Editing a minibinder against a Knr4/Smi1-like protein

The target is a Knr4/Smi1-like domain-containing protein from Bacillales.

Target sequence: MYKAKCTFNPPASEEEIHDFEKQTGFLIPPDYKAFLKITNGCRLFDDITFGGEIELYSLKQIIELNEHYERYEGCYNIAYISQDNIVINSEYYSQNKRNYLFWKSCIESFEEAEPLESNFELWLDRFVVSQGAKFWWWSIYTAENYYRLS

Starting binder sequence: MTAAELRALARSGEGKEITISLLFLRYLQSEYPNFDLSDPDATDEEREEVLEYYLELRDEYVEEYIFNR

Backbone model:
Amino acid sequence: MYKAKCTFNPPASEEEIHDFEKQTGFLIPPDYKAFLKITNGCRLFDDITFGGEIELYSLKQIIELNEHYERYEGCYNIAYISQDNIVINSEYYSQNKRNYLFWKSCIESFEEAEPLESNFELWLDRFVVSQGAKFWWWSIYTAENYYRLS
Amino acid sequence: MTAAELRALARSGEGKEITISLLFLRYLQSEYPNFDLSDPDATDEEREEVLEYYLELRDEYVEEYIFNR
């Protein structure tokens, strides 16, 4: 039994958010934008034994890391969670598809990413409730479970 | 951002769900021990029971600490 540590960066400024969208052409969904206005990246559950390193990237880190991926549907990598990435597919969002989050192994391409069937605010709620577990790996995380929440 | 600032933001409606999640995270870290649900030996029943427990606790937190204070 332990107390996990979290470390939060300062909020993203309006200028930082605008510059990200301008530089990349990627849309930032409103719920993820709200998160960035609270903290421009953070580390969650830092001392959990099985979870490994958990980092939600700052806008600057997203830009730098995304330079190494082939462009696909306006996707960008927003997190590292024990060798997995959480991905926003901004073209899904622009098409009024509310479940715009995907996940992938950190070594996979954006095209190989799998649907989370979730937006950012729902994913974050589940991530907190599950204590930082990779719940998208669980057999009980099915379309029936997260479709009813969307 | 401080807890008071987050609480005010949660009441204003913009970014409400994000703010509630972060406040609940702080509440869990201060009031409850964290459990490692990534244990590979956990059964589906154990995960579901723990998820149900924390979901109920989250709902109680929202009712009592966000909207009743």

All structures and outcomes here are computed predictions, not measurements, and real binding may differ.

Trial 1. Binder L9 rests on target I38 and binder L55 on target V129, while binder F35 and S38 only graze the surface. What does L9M+F35Y+S38D+L55R do to the starting design?

Result: Predicted affinity rises, and this becomes the working design. Binder R55 adds a salt bridge to target D125, and binder D38 hydrogen-bonds to the target's W138 and K134 backbone. Binder M9 keeps target I38, and binder Y35 reaches target M1. The new polar pairings plausibly help, though no edit is isolated.

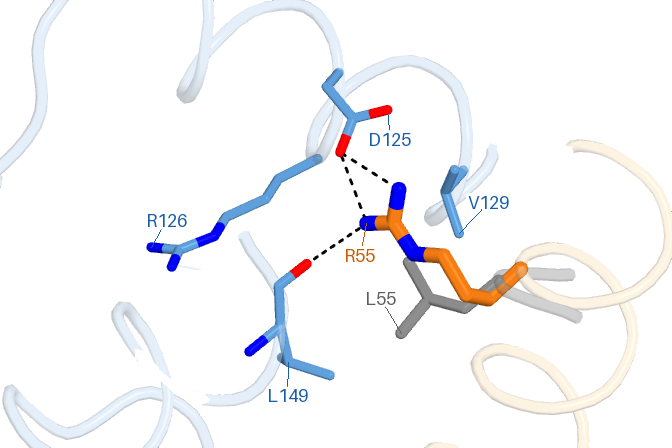
L55R with target D125, R126, V129 and L149, showing the old side chain in gray, the new in orange and target residues in blue. Only one of the repeated predictions is pictured each time, with dashes for its possible hydrogen bonds; the text follows the consensus of the predictions, so the two can differ.

Trial 2. Binder I18, in helix 2, sits against target F35, F120, E121 and L124. Binder P33 and Y35 touch target M1, and binder Y54 touches target Q131. How does I18V+P33E+Y35E+Y54F fare?

Result: Predicted affinity falls sharply, and the binder cannot be placed reliably. There are no contacts to show which edit is responsible.

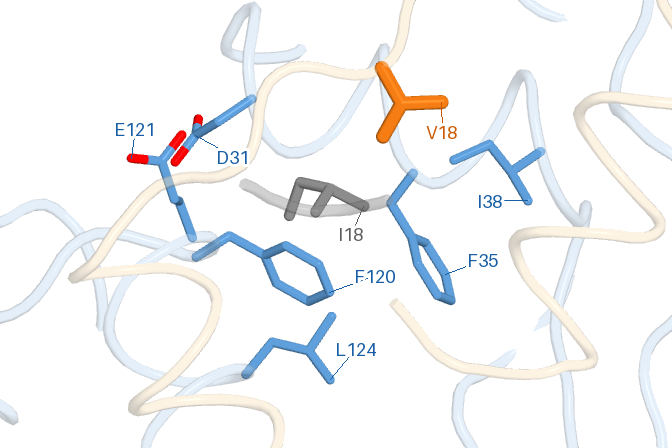
I18V, laid onto the earlier design's pose, with target F35, F120, E121 and L124.

Trial 3. Binder M1 touches target I38, and the binder's loop residue N34 hydrogen-bonds to target Y2, A4 and Q131. With binder I18 and Y54 placed as before, what follows from M1T+I18G+N34M+Y54A?

Result: There is a large fall in predicted affinity, with no dependable model of the complex. Removing side-chain packing from both helices 2 and 3 may contribute.

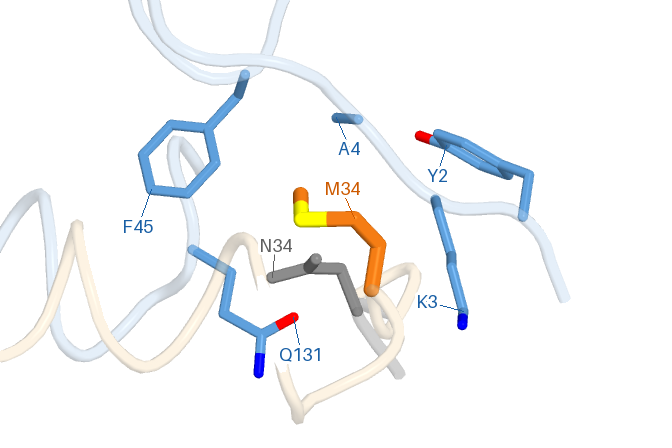
N34M with target Y2, K3, A4, F45 and Q131.

Trial 4. Binder Q29, like N34, bonds to the target's A4 backbone, and it also touches target K5 and C6. Binder L28 grazes target V128, and binder E60 has no lasting contact. What about L28M+Q29M+N34Q+E60R?

Result: Predicted affinity falls steeply. The binder's position is too uncertain to reveal why.

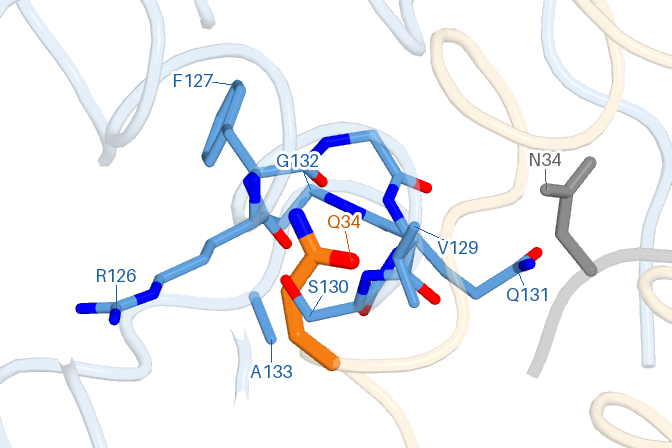
N34Q, laid onto the earlier design's pose, with target V128, V129, S130 and Q131.

Trial 5. Binder L25 contacts target C6, F45 and V128, binder D38 bonds to target K134 and W138, and binder L51 lies on target V129, S130 and W138. What does L25Y+D38Y+L51F do?

Result: Predicted affinity is about unchanged, and the edits are not kept. The binder shifts, its Y25 reaching target F8 and L44 and bonding to the target's F45 backbone. Binder F51 keeps the same partners, but Y38 loses contact, so gains and losses may cancel.

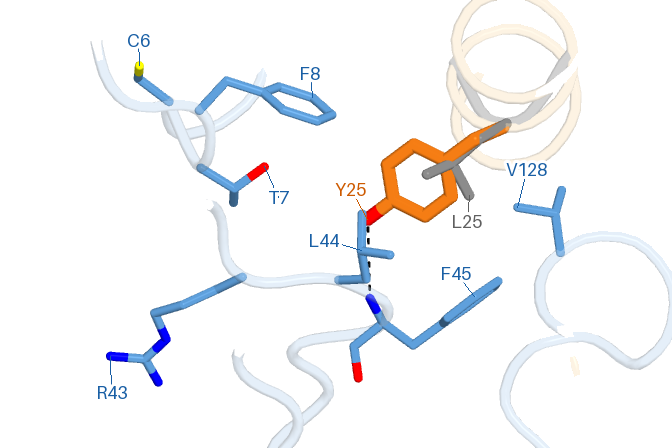
L25Y with target C6, F8, L44, F45 and V128.

Trial 6. Binder I18 lies against target F35, F120, E121 and L124, binder T19 skims target I38, and binder L57 makes no steady contact. How does I18T+T19V+L57A compare?

Result: Predicted affinity rises greatly, making this the working design. Binder T18 bonds to the target's D31 backbone while touching its A34, F35 and F120. Binder V19 settles on target I38, and the backbones of binder G15 and E17 bond to target E121. A small hydroxyl-bearing residue beside a nonpolar one probably seats the start of helix 2 better, although the edits cannot be credited separately.

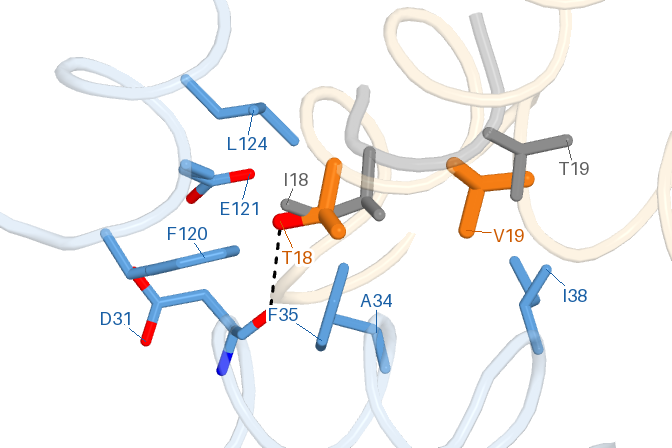
I18T+T19V with target D31, A34, F35, I38 and F120.

Trial 7. Binder A4 has no steady contact, and the backbone of binder K16 bonds to target E121. Binder N34 lies along target Y2, K3 and A4, and binder Y54 on target V129 and Q131. What comes of A4E+K16E+N34V+Y54F?

Result: Predicted affinity falls sharply. Binder V34 and F54 keep their partners, but the binder's backbone bonds to target E121 disappear. A new negative charge near that glutamate may unsettle the start of helix 2.

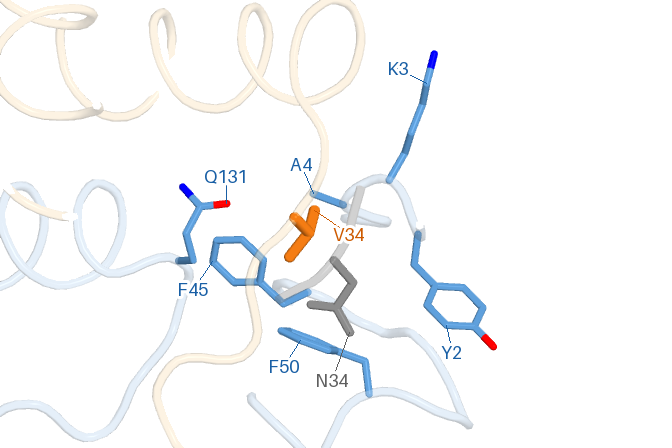
N34V with target Y2, K3, A4 and F45.

Trial 8. Binder L22 nestles among target F35, I38 and L124. Binder L37 touches target W138, and binder D44 and E48 touch target I140. What is the effect of L22W+L37Q+D44F+E48W?

Result: Predicted affinity falls. In a shifted pose, binder W22 trades target F35 and L124 for F8, and binder Q37 moves to target D47. Binder F44 adds target W138, while binder W48 loses contact. Tryptophan may be too large for the space at binder position 22.

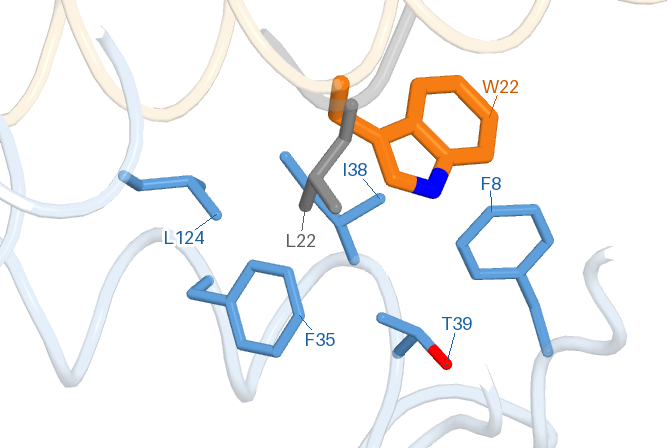
L22W with target F8, F35, I38 and L124.

Trial 9. Binder K16 and E17 bond through their backbones to target E121, and the latter forms a salt bridge with target R148. Binder L51 rests on target V129, S130 and W138. How does K16I+E17I+L51Y fare?

Result: The fall in predicted affinity is large. Binder Y51 keeps the same neighbours, but the bonds to target E121, R148 and D31 go. Branched, nonpolar side chains seem ill suited to this polar helix end.

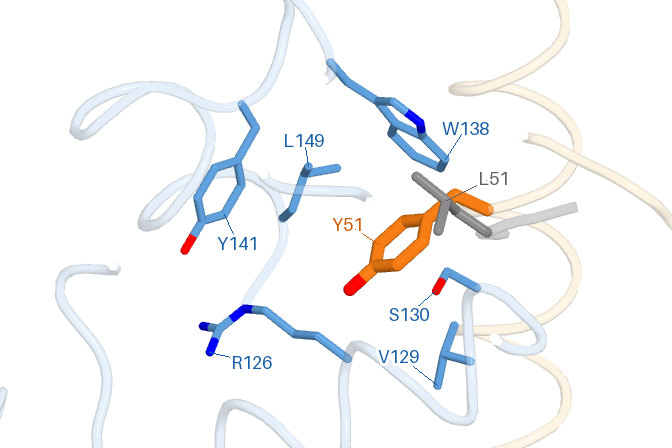
L51Y with target V129, S130 and W138.

Trial 10. Binder S21 touches target L124, binder L37 touches target W138, and binder Y54 covers target V129 and Q131. Binder R58 pairs with target D125. What does S21I+L37G+Y54L+R58K do?

Result: Predicted affinity falls a long way. Binder I21 adds target D125 and V128, binder L54 keeps its partners and K58 its salt bridge, but G37 hardly reaches the target. Binder G15 loses its bond to target E121, perhaps because extra bulk at position 21 nudges helix 2.

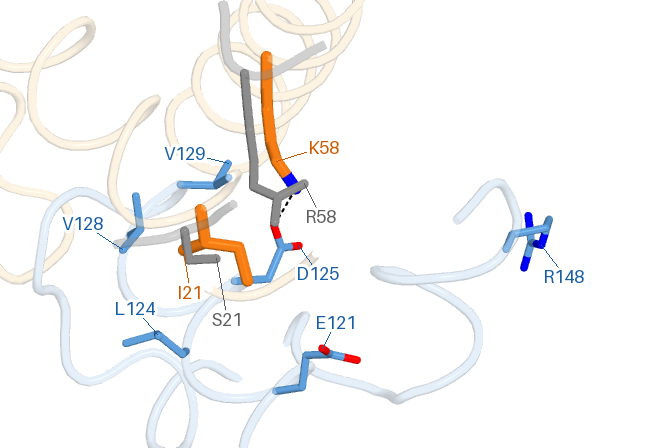
S21I+R58K with target E121, L124, D125 and V128.

Trial 11. Binder G15 bonds to target E121 just before helix 2. In helix 3, binder E48 touches target I140, and binder L51 and Y54 share target V129. What follows from G15Q+E48V+L51F+Y54F?

Result: Predicted affinity falls heavily, even though binder F51 reaches further target residues. Binder Q15 lies on target P30, D31 and A34, and neither it nor binder E17 bonds to target E121. Glycine may permit a turn that glutamine disfavors.

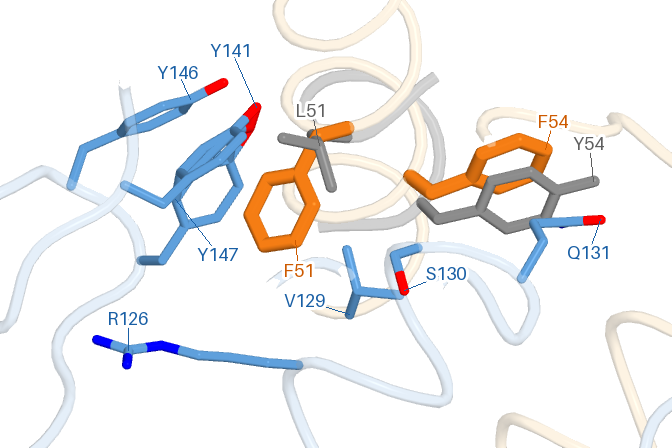
L51F+Y54F with target R126, V129, Q131, Y146 and Y147.

Trial 12. Binder Q29 rests on target K5 and C6, while binder L28 and V50 only brush target Q131 and V129, respectively. What about L28I+Q29M+V50I?

Result: Predicted affinity holds roughly level, and the working design stays. Binder M29 adds target A4, both new isoleucines remain peripheral, and binder D38 loses its bond to target W138. The edited sites appear to tolerate side chains of similar size.

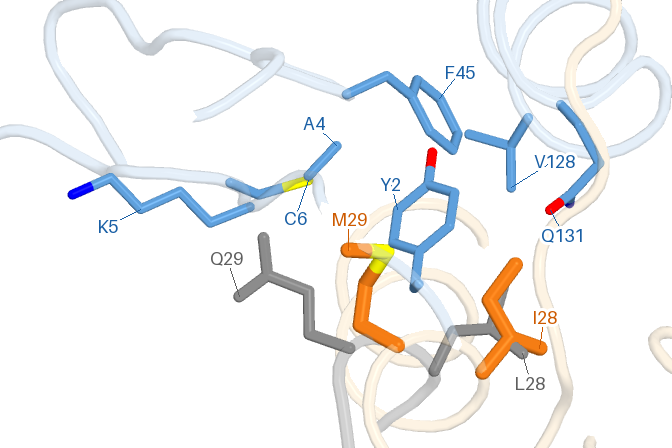
Q29M+L28I with target A4, K5, C6, V128 and Q131.

Trial 13. Binder N34 runs along target Y2, K3 and A4, binder Y54 touches target V129 and Q131, and binder Y53 has no lasting contact. How does N34V+Y53R+Y54F compare?

Result: Little changes in predicted affinity, and the edits are not carried forward. Binder V34 and F54 preserve the old contacts, including the backbone bond to target Y2. Both also appear in trial 7, which points to A4E or K16E as the likelier trouble there.

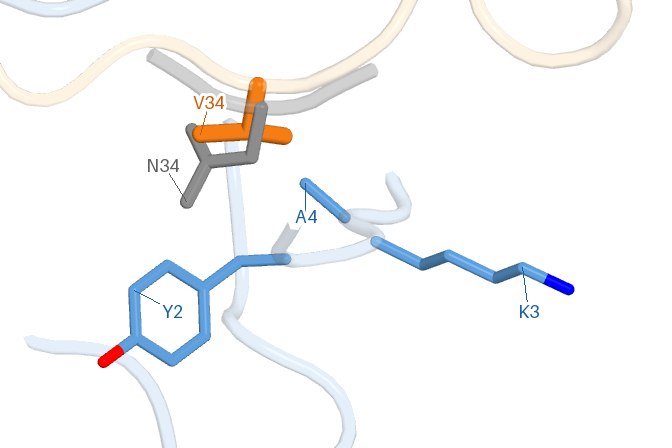
N34V with target Y2, K3 and A4.

Trial 14. Binder L22 contacts target F35, I38 and L124, and binder L25 contacts target L44, F45 and V128. Binder R26 leans on target F8, and binder L51 on target V129, S130 and W138. What does L22F+L25Q+R26Q+L51F do?

Result: Predicted affinity falls sharply. The binder shifts, its F22, Q25 and Q26 lose steady contact, and its F51 only skims the target. Enlarging one central leucine and making the other polar probably spoils the hydrophobic fit.

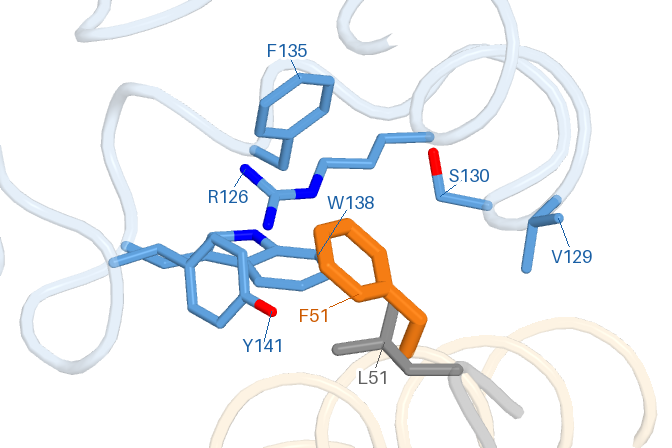
L51F with target R126, V129, S130 and W138.

Trial 15. Binder E14 touches target P30, binder T18 bonds to the target's D31 backbone, and binder L51 covers target V129, S130 and W138. What comes of E14Y+T18W+L51V?

Result: A steep fall in predicted affinity follows. Binder W18 reaches target I38, E121 and L124 but lacks the bond to target D31. Binder Y14 moves to target A34, and binder V51 loses target V129. The bulky tryptophan may displace the helix end, since binder G15 also loses its bond.

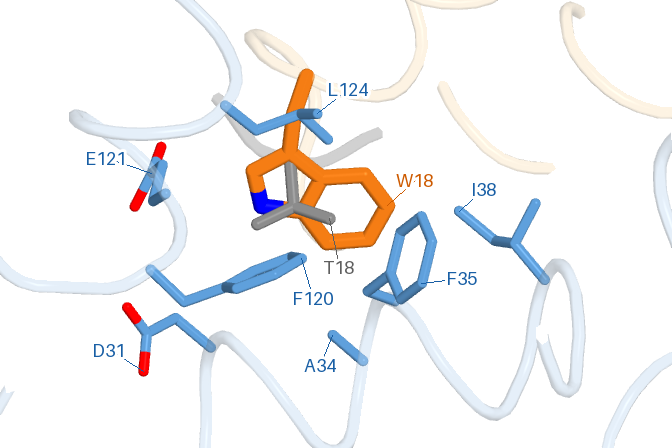
T18W with target D31, A34, F35, I38, E121 and L124.

Trial 16. Binder L6, S21 and D44 touch target I38, L124 and I140, respectively. How does L6M+S21M+D44L fare?

Result: Predicted affinity falls greatly. Binder M6 keeps its partner, L44 loses contact, and M21 spreads onto target D125 and V128. Binder R55 loses its salt bridge to target D125, so crowding at position 21 is again a possible cause.

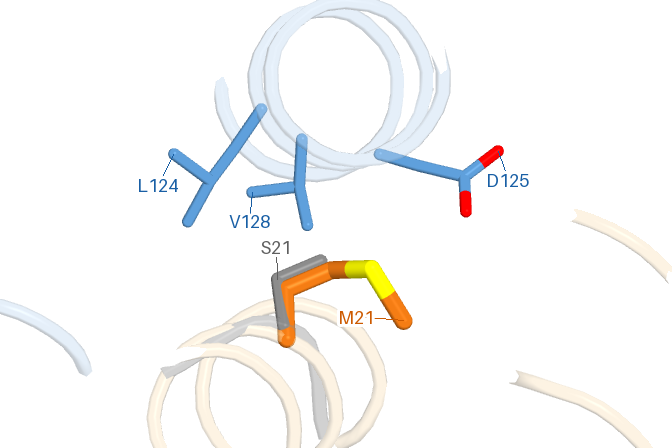
S21M with target L124, D125 and V128.

Trial 17. Binder E14 touches target P30, and binder L37 touches target W138. Binder K16 and E17 bond to target E121, with the latter also near target R148 and the like-charged D125. What does E14D+K16A+E17Q+L37H do?

Result: Predicted affinity stays about the same, so the working design stands. Binder Q17 keeps the backbone bond and swaps the salt bridge for a hydrogen bond to target D125. Binder D14 keeps its partner, while A16 and H37 make only faint contact. Relief of charge repulsion may offset the losses.

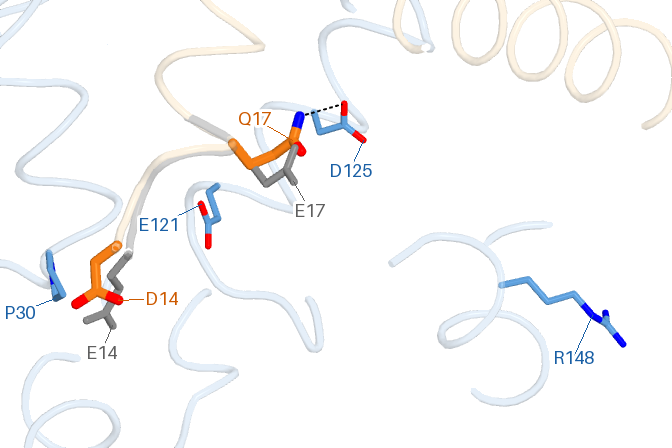
E17Q+E14D with target P30, E121, D125 and R148.

Trial 18. Binder E17, T18 and R55 bond to target E121, D31 and D125, respectively, and binder Q29 touches target K5 and C6. What follows from E17T+T18I+Q29F+R55E?

Result: Predicted affinity falls far below that of the working design. Those bonds vanish, although binder E55 pairs with target R126, binder F29 reaches target F45, and binder I18 regains its original neighbours. Lost anchoring at the start of helix 2 is a likely contributor.

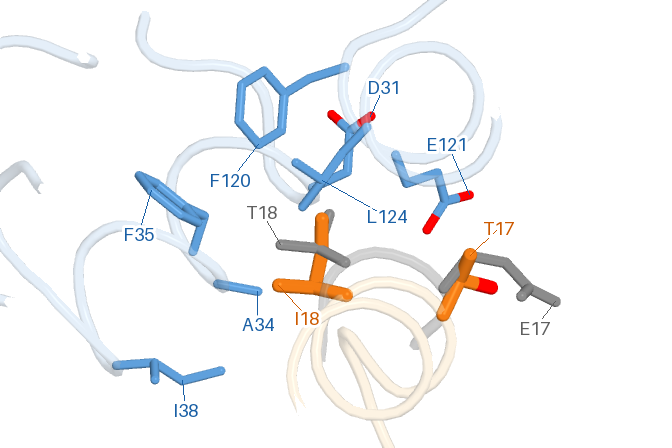
T18I+E17T with target D31, F35, F120, E121 and L124.

Trial 19. Binder K16 and E17 bond to target E121, binder N34 to target Y2, and binder R55 to target D125. What about K16L+E17K+N34S+R55A?

Result: Predicted affinity falls sharply. Binder K17 lies on target E121 and L122 without the backbone bond, binder L16 loses contact, and S34 and A55 merely graze the target. The cost may be spread across these weakened sites.

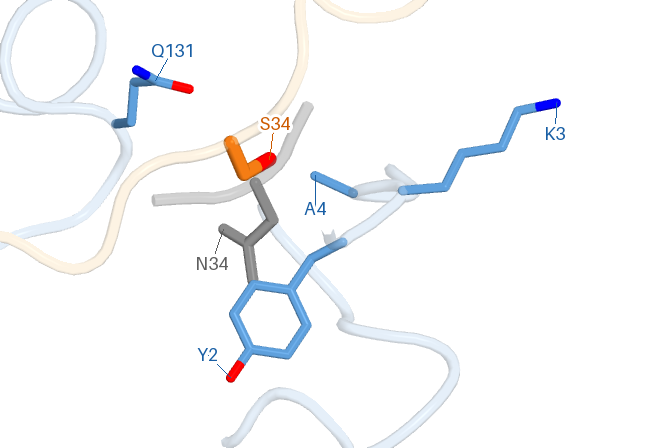
N34S with target Y2, K3, A4 and Q131.

The best design overall comes from trial 6 and carries L9M+I18T+T19V+F35Y+S38D+L55R+L57A. Its predicted affinity is far above that of the start, and its interface is modelled with confidence.

Final binder sequence: MTAAELRAMARSGEGKETVISLLFLRYLQSEYPNYDLDDPDATDEEREEVLEYYREARDEYVEEYIFNR

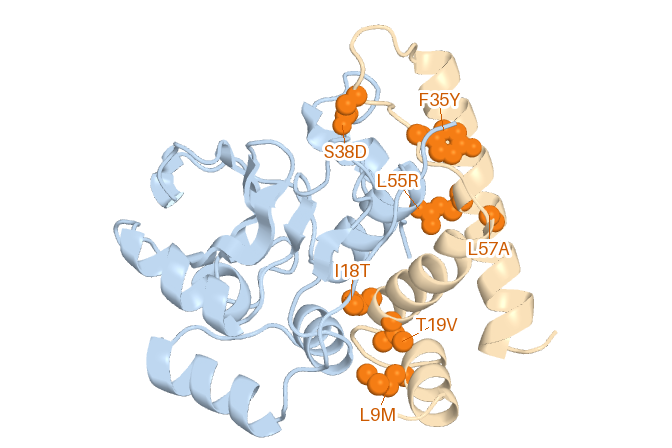
The whole final complex, with the target pale blue, the binder pale orange and side chains that differ from the start as orange spheres.

The predictions favor a binder whose helix 2 is anchored by hydrogen bonds at its start and by hydrophobic packing along its middle. Binder G15, a polar E or Q at 17, and T18 suit the site around target E121 and D31. Binder V19, L22 and L25 supply moderately sized nonpolar side chains for target F35, I38, F45, L124 and V128, alongside a small serine at binder position 21.

Elsewhere, the favored binder offers R55 and R58 to target D125, nonpolar or aromatic side chains at 51 and 54 to target V129, and D38 to target K134 and W138. Either N or V at binder position 34 can lie along target Y2 to A4. Because edits come in groups, each preference is an inference. The predictions argue against extra bulk at binder positions 15, 18, 21 and 22, glutamine at 25, and added packing that costs the backbone bonds to target E121.